# Mutations in a minibinder against a Gordonia ArsR family regulator

## The starting design

The starting design was an 87-residue helical minibinder directed at an ArsR family transcriptional regulator from Gordonia, or possibly one domain of it.

Target sequence: MRDRTRPTAGLAARLADTIGPLRRALLRSARAADDLPDIPDAQVEVLRILITGHRRTERTPSEIASHLRLARPTVSNLLGQMVRAGLVQRAAPDTDDKRRAPVVPTERAVELLTRFDAASEAVLRRALTDFTASELSSLESSLDLLDKLSDSLVERLE

Starting binder: MNEDARDILRYLLSRAAEIFAEILENPDDPRYVKYKMEALGIYLKLLVKYYAKYYGGDGEFPDSLRSVARYYLASFRRRFRRFLRRR

Modelled complex:
Amino acid sequence: MRDRTRPTAGLAARLADTIGPLRRALLRSARAADDLPDIPDAQVEVLRILITGHRRTERTPSEIASHLRLARPTVSNLLGQMVRAGLVQRAAPDTDDKRRAPVVPTERAVELLTRFDAASEAVLRRALTDFTASELSSLESSLDLLDKLSDSLVERLE
Amino acid sequence: MNEDARDILRYLLSRAAEIFAEILENPDDPRYVKYKMEALGIYLKLLVKYYAKYYGGDGEFPDSLRSVARYYLASFRRRFRRFLRRR
């Protein structure tokens, strides 16, 4: 019998227990589908901010550090690794201070993330063929709520 | 054959349409719009690359890709009309 006086407690625990294993299963399945390079998670997170993020103006090292809640030296080192790997570059500066220049993804980085995300979508699409129309509708509605939760979590970090 | 190629083209179409819709929802922030326009350009370039790569092969342009393109064009037209009405 669920405790109706605390409706968020059970849900929060369930969300925490579900998201990690689901993500790991998807990544394992998508990786098996192609010879994609194994990009470190921190670098993928930066690319998500730059390429697929819904957050505005997070393109300078300071903005990236703020979003990720990382110290500036840590972000500087991370971005240096990504420049050397051909995943990002500094845009032509509007000022003489190159350290303030926006960080932009390279076409190679977008292509790599595209291949990974396309494989991930394909794995998900095949798995979802086992779902009824009603289950798909419910899942779609729940995704709107997960977007809201994600936005709330991001706002609390600021 | 080219399930992976279809999946890549499907993803690229989806992302391009989504970025364009995002620009329309917040057109007055020049820095945001510039950022999104640059991203859109990369996705369109990749779309051309992968479409050209698969254009001449057997069963090259699948019906499912055409259906995806129609879906996103229709979705875009609906969002664009609503955007103009709302101002």
């Amino acid at each position: 019998m669920r405790d109706r006086t605390r409706p968020t407690a059970g849900l929060a625990a369930r969300l925490a227990d579900t998201i990690g294993p689901l993500r790991r299963a998807l990544l394992r399945s998508a990786r098996a589908a192609d010879d994609l390079p194994d990009i470190p998670d921190a670098q993928v997170e930066v690319l998500r901010i730059l390429i697929t993020g819904h957050r505005r103006t997070e393109r300078t090292p300071s903005e990236i550090a703020s979003h990720l809640r990382l110290a500036r030296p840590t972000v500087s080192n991370l971005l240096g690794q990504m420049v050397r790997a051909g995943l990002v570059q500094r845009a032509a500066p509007d000022t003489d201070d190159k350290r303030r220049a926006p960080v932009v993804p390279t076409e190679r980085a977008v292509e790599l993330l595209t291949r990974f995300d396309a494989a991930s979508e394909a794995v998900l699409r095949r798995a979802l063929t086992d779902f009824t129309a009603s289950e798909l509708s419910s899942l779609e509605s729940s995704l709107d709520l997960l977007d809201k939760l994600s936005d709330s979590l991001v706002e609390r970090l600021e | 054959m080219n399930e992976d190629a279809r999946d890549i083209l499907r993803y690229l179409l989806s992302r391009a349409a989504e970025i364009f819709a995002e620009i329309l929802e917040n057109p007055d922030d020049p820095r945001y719009v510039k950022y999104k326009m640059e991203a859109l350009g990369i996705y369109l370039k990749l779309l051309v690359k992968y479409y050209a790569k698969y254009y001449g092969g057997d069963g090259e342009f699948p019906d499912s890709l055409r259906s995806v393109a129609r879906y996103y064009l229709a979705s875009f037209r609906r969002r664009f009309r609503r955007f103009l009405r709302r101002r």

The binder's first two helices lay along a helical stretch of the target running from Glu107 to Arg125. From helix 1, Asp7 paired with target Arg125, and Tyr11 and Leu12 rested against Thr114. From helix 2, Ile42, Tyr43 and Leu46 surrounded target Val110, while Lys45 and Lys49 formed salt bridges with Glu107 and Glu111. Binder Tyr35 and Glu38 reached Arg59 in a target loop.

All structures and binding effects described here were computed, not measured. Each mutant was made from, and compared with, the best design up to that point, called the incumbent.

## R31D

Predicted engagement of the target by the R31D mutant persisted essentially unchanged. Neither arginine nor aspartate at this helix 2 position held a lasting contact with the target, which probably explains why the charge reversal mattered so little. The starting design remained the incumbent.

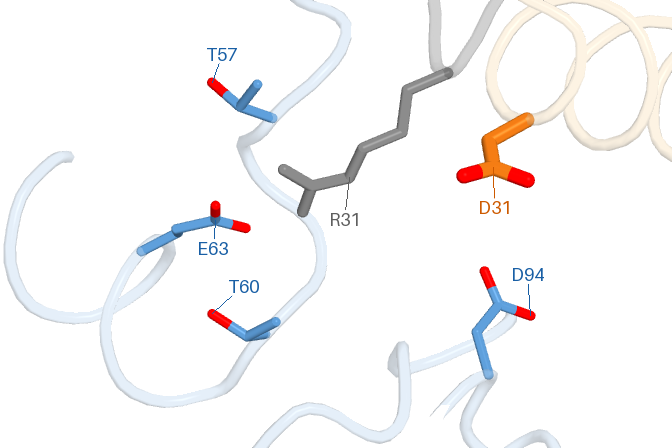
R31D near target Thr57, Thr60, Glu63 and Asp94, with the old side chain gray, the new one orange and target residues blue. Dashes in these pictures mark polar contacts in a single prediction; the text counts only contacts that most of the models share.

## K45R

With K45R, the modelled association with the target improved. Arginine preserved the salt bridge that lysine had made from helix 2 to target Glu107. Its broad guanidinium group may meet the carboxylate more favorably, although the contacts themselves showed no difference. This mutant became the incumbent.

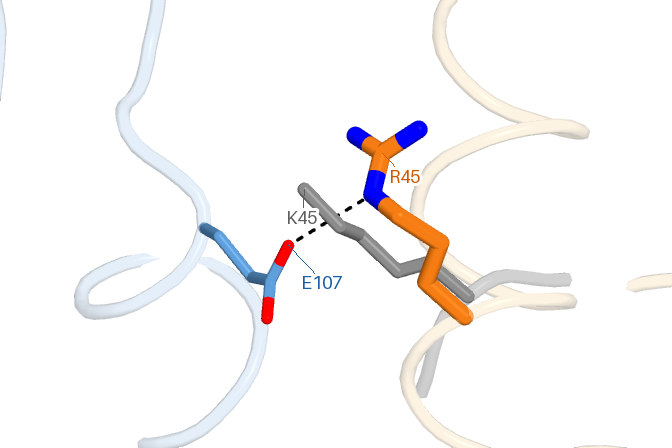
K45R beside target Glu107.

## I8V+I42L

With I8V+I42L in place, the target was predicted to be engaged less well than by the incumbent. In helix 1, Val8 settled against target Ala118, which isoleucine had only grazed, and binder Arg10 came to rest on Arg125. In helix 2, Leu42 kept isoleucine's contact with target Glu107 but lost Val110. That hydrophobic loss was a plausible cause, but the mutations were not tested separately. Both were discarded.

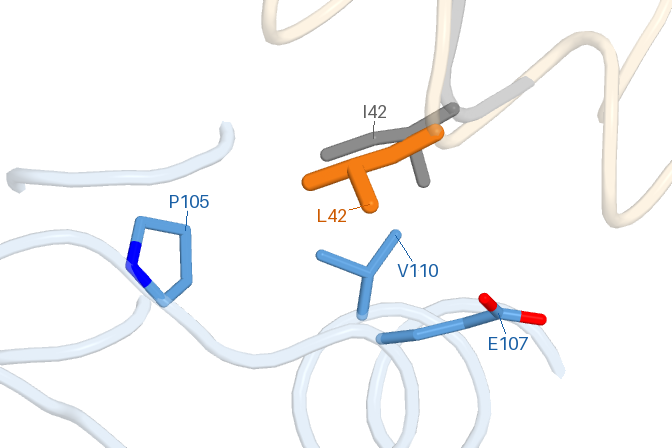
I42L with target Pro105, Glu107 and Val110.

## F80L

Computed engagement by the F80L mutant stayed about level. Position 80 lay in helix 3, where neither the aromatic ring nor the smaller leucine met the target consistently. Phenylalanine was retained.

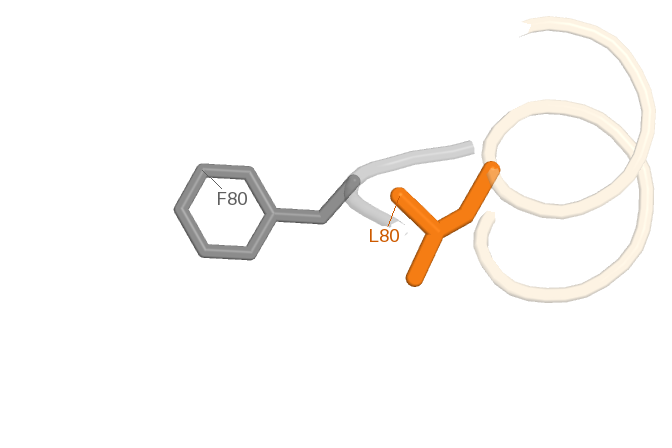
F80L, with the old binder overlaid on the new pose and no target residue near enough to draw.

## R70S

With R70S, the predicted association seemed to hold. This helix 3 site lacked a stable target contact with either side chain. Elsewhere, binder Arg10 leaned onto target Arg125 without evident benefit, and the incumbent stood.

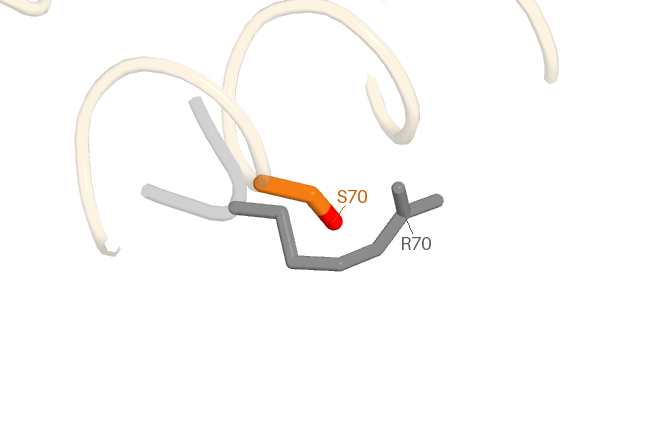
R70S, with the old binder superposed on the new pose and no target residue within drawing range.

## Y43F

Once Y43F was introduced, modelled binding fell below the incumbent's. Tyr43 in helix 2 had rested on target Val110, and phenylalanine touched both Val110 and Ile51. The mutation removed only a hydroxyl, for which no hydrogen bond to the target had been seen, so the contacts left the decline unexplained. Tyrosine was kept.

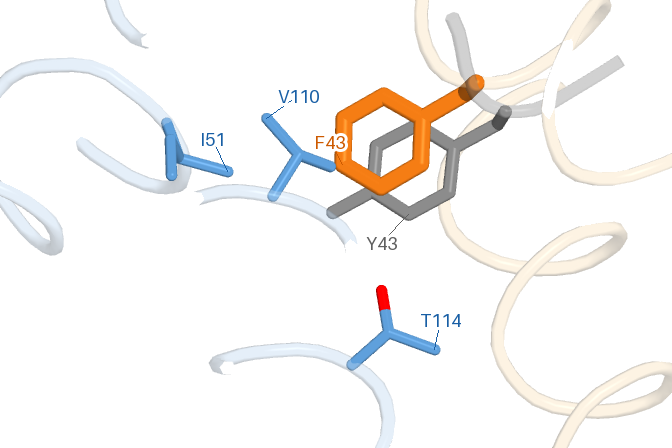
Y43F among target Ile51, Val110 and Thr114.

## Y35E+Y50M

Predicted engagement by the Y35E+Y50M mutant waned sharply. In helix 2, Tyr35 had lain against target Arg59, while Tyr50 had both touched and hydrogen-bonded to Glu111. The mutant could not be placed reliably on the target, so its contacts were unknown. Removing aromatic rings from both ends of this helix's binding face may have cost too much, but neither mutation could be blamed individually. The pair was rejected.

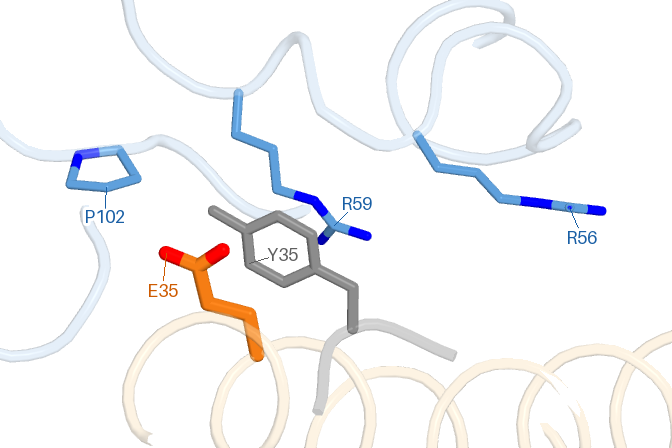
Y35E with target Arg56, Arg59 and Pro102.

## L46I

With L46I, the computed association deteriorated. Isoleucine touched the same target residues as leucine, namely Glu107, Val110 and Glu111. However, binder Ile42 lost contact with Glu107, and Tyr50 lost its hydrogen bond to Glu111. Branching closer to the backbone may have disturbed these neighbors one turn away on helix 2. Leucine stayed.

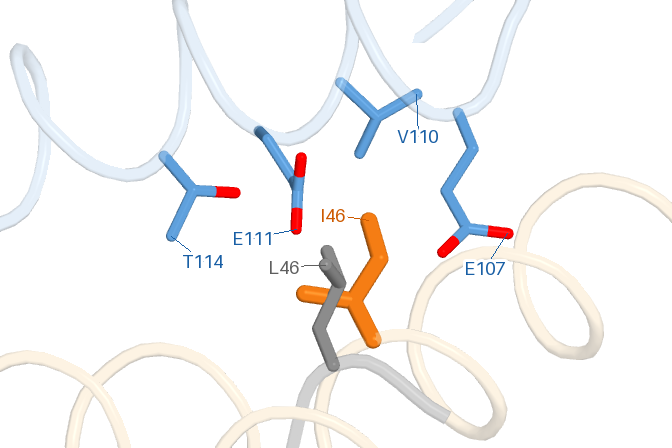
L46I facing target Glu107, Val110, Glu111 and Thr114.

## D7I+E22D

Carrying D7I+E22D, the binder was predicted to engage the target better than the incumbent did. Position 7 exchanged its salt bridge with target Arg125 for broad packing against Ala118, Glu121, Ala122 and Arg125. Small alanines and the aliphatic stems of charged residues can form a good bed for isoleucine. Farther along helix 1, Asp22 merely brushed target Gly53 and His54, much as glutamate had brushed His54.

Binder Glu3 took over the pairing with Arg125, Asp4 paired with Arg126, and Ile8 reached Arg115. Binder Tyr11 gave up its contact with Thr114 and its hydrogen bond to Asp117. The contacts suggested D7I as the main contributor, though it was never tested alone. Both mutations entered the incumbent.

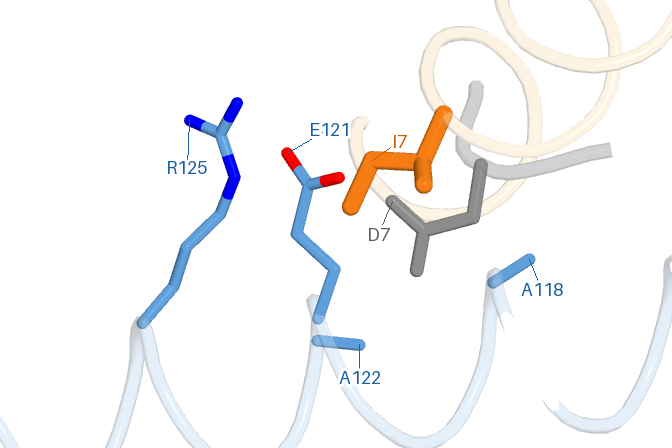
D7I with target Ala118, Glu121, Ala122 and Arg125, the old binder overlaid on the new pose.

## Y43W

Modelled engagement by the Y43W mutant weakened. Like phenylalanine, tryptophan reached target Ile51 as well as Val110. A smaller ring and a larger one had thus both fared worse, hinting that tyrosine's shape or hydroxyl mattered in a way the contacts did not reveal. The mutation was dropped.

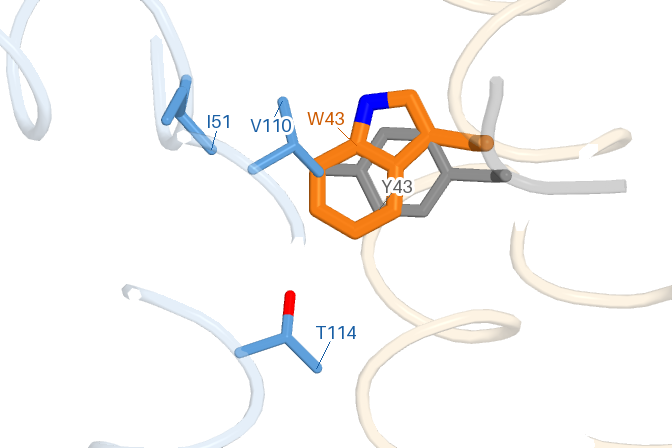
Y43W among target Ile51, Val110 and Thr114.

## R45L

With R45L, the predicted association declined. Leucine could not reproduce the salt bridge to target Glu107 and found no lasting partner. Helix 1 contacts also shifted: binder Ile8 left Arg115, and Tyr11 traded Ala118 and Glu121 for Thr114 and Asp117. Together with the lysine and arginine results, this suggested that position 45 needed a positive charge. Arginine was retained.

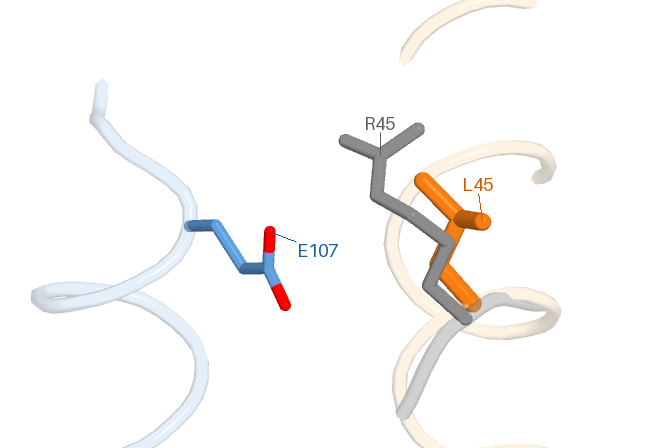
R45L beside target Glu107.

## Y50W

With Y50W in place, computed binding was about as good as the incumbent's. Tryptophan preserved the packing and hydrogen bond with target Glu111 and extended to Arg115, while binder Asp4 lost its salt bridge to Arg126. Either aromatic hydrogen-bond donor apparently served here, and the incumbent kept tyrosine.

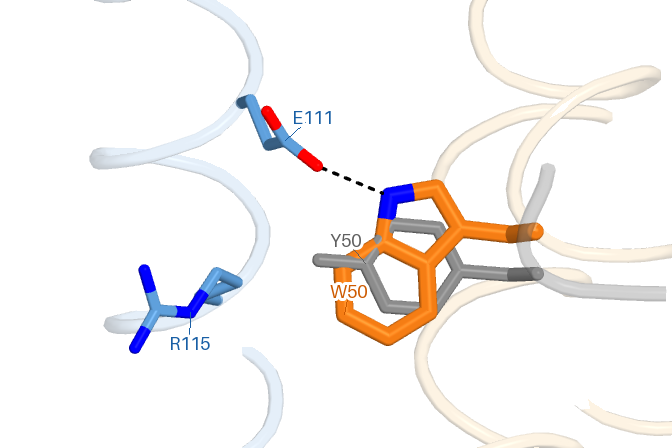
Y50W with target Glu111 and Arg115.

## K36R

Predicted engagement by the K36R mutant was largely unaltered. From helix 2, lysine had skimmed target Gly53 and Thr57, and arginine skimmed Arg55 and Thr57. Such glancing loop contacts probably offered little to gain from exchanging basic residues, and lysine remained.

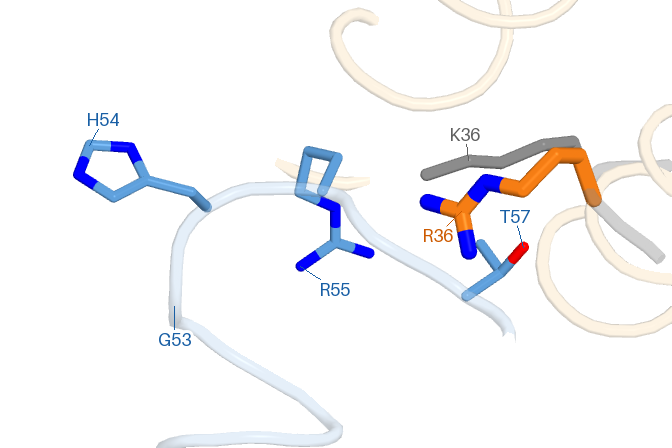
K36R near target Gly53, His54, Arg55 and Thr57.

## D22Y

With D22Y, the modelled association held roughly steady. Tyrosine swapped aspartate's faint contacts with target Gly53 and His54 for a similarly faint one with Arg56. Even a large ring found little purchase, suggesting that position 22 was peripheral. It was not adopted.

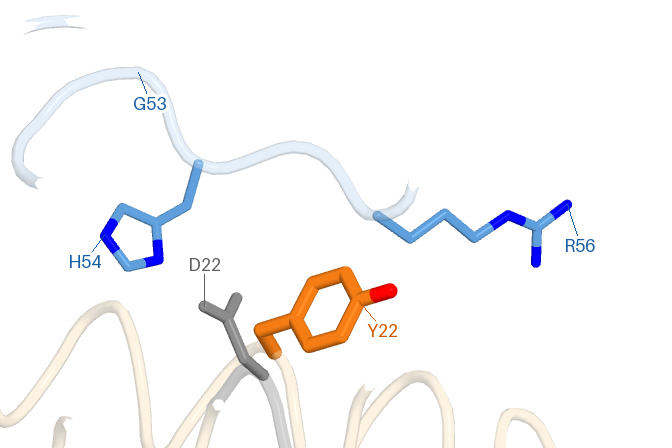
D22Y near target Gly53, His54 and Arg56.

## A39I

With A39I in place, predicted binding surpassed the incumbent's. Alanine had made no sustained target contact, whereas isoleucine reached from helix 2 to Pro105 on a target strand, plausibly filling a gap over its nonpolar ring. Binder Tyr32 gained contact with His54, and Tyr11 moved from Ala118 to Thr114 and a hydrogen bond with Asp117. The links from binder Asp4 to Arg126 and from Ile8 to Arg115 lapsed. The mutation was carried forward.

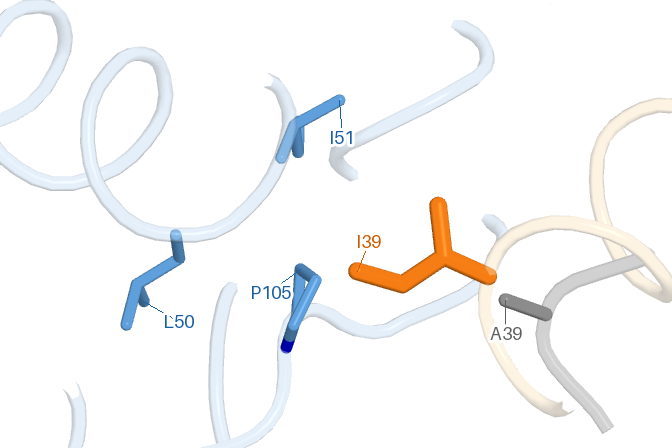
A39I with target Leu50, Ile51 and Pro105.

## The final design and what the target favors

The best design overall carried D7I+E22D+A39I+K45R. It was predicted to bind far better than the starting design, with a confidently modelled interface.

Final binder: MNEDARIILRYLLSRAAEIFADILENPDDPRYVKYKMEILGIYLRLLVKYYAKYYGGDGEFPDSLRSVARYYLASFRRRFRRFLRRR

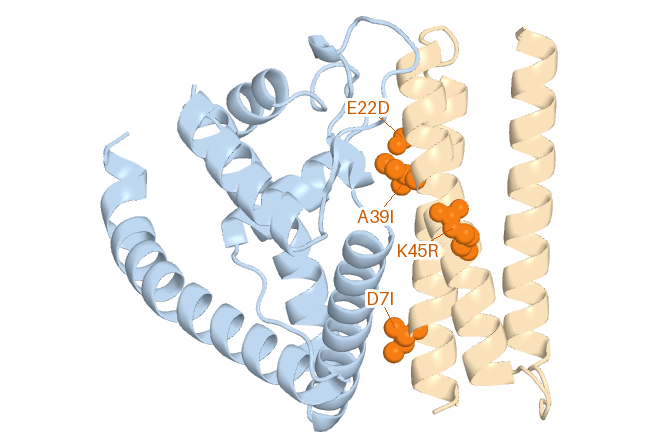
The final complex, with the target pale blue, the binder pale orange and side chains that differ from the start as orange spheres.

The predictions favored a hydrophobic center on binder helix 2, with Ile39 against target Pro105 and Ile42, Tyr43 and Leu46 around Val110. Beside it, they favored a positive side chain at position 45, preferably arginine, facing target Glu107. Target Glu111 was met by Lys49 and by an aromatic hydrogen-bond donor at position 50, either tyrosine or tryptophan. Binder Tyr35 lay against target Leu50, Arg59, Val104 and Pro105 in the final model.

On helix 1, the favored arrangement, reached through a paired mutation, placed isoleucine at position 7 over target Ala118 and Ala122, with Glu3 pairing with Arg125. Binder Ile8, Tyr11 and Leu12 covered target Thr114.

The predictions argued against leucine at position 45 and against even conservative changes in the center, namely Y43F, Y43W and L46I. They also disfavored I8V+I42L and, most strongly, Y35E+Y50M. The single substitutions tried at binder positions 22, 31, 36, 70 and 80 made little predicted difference.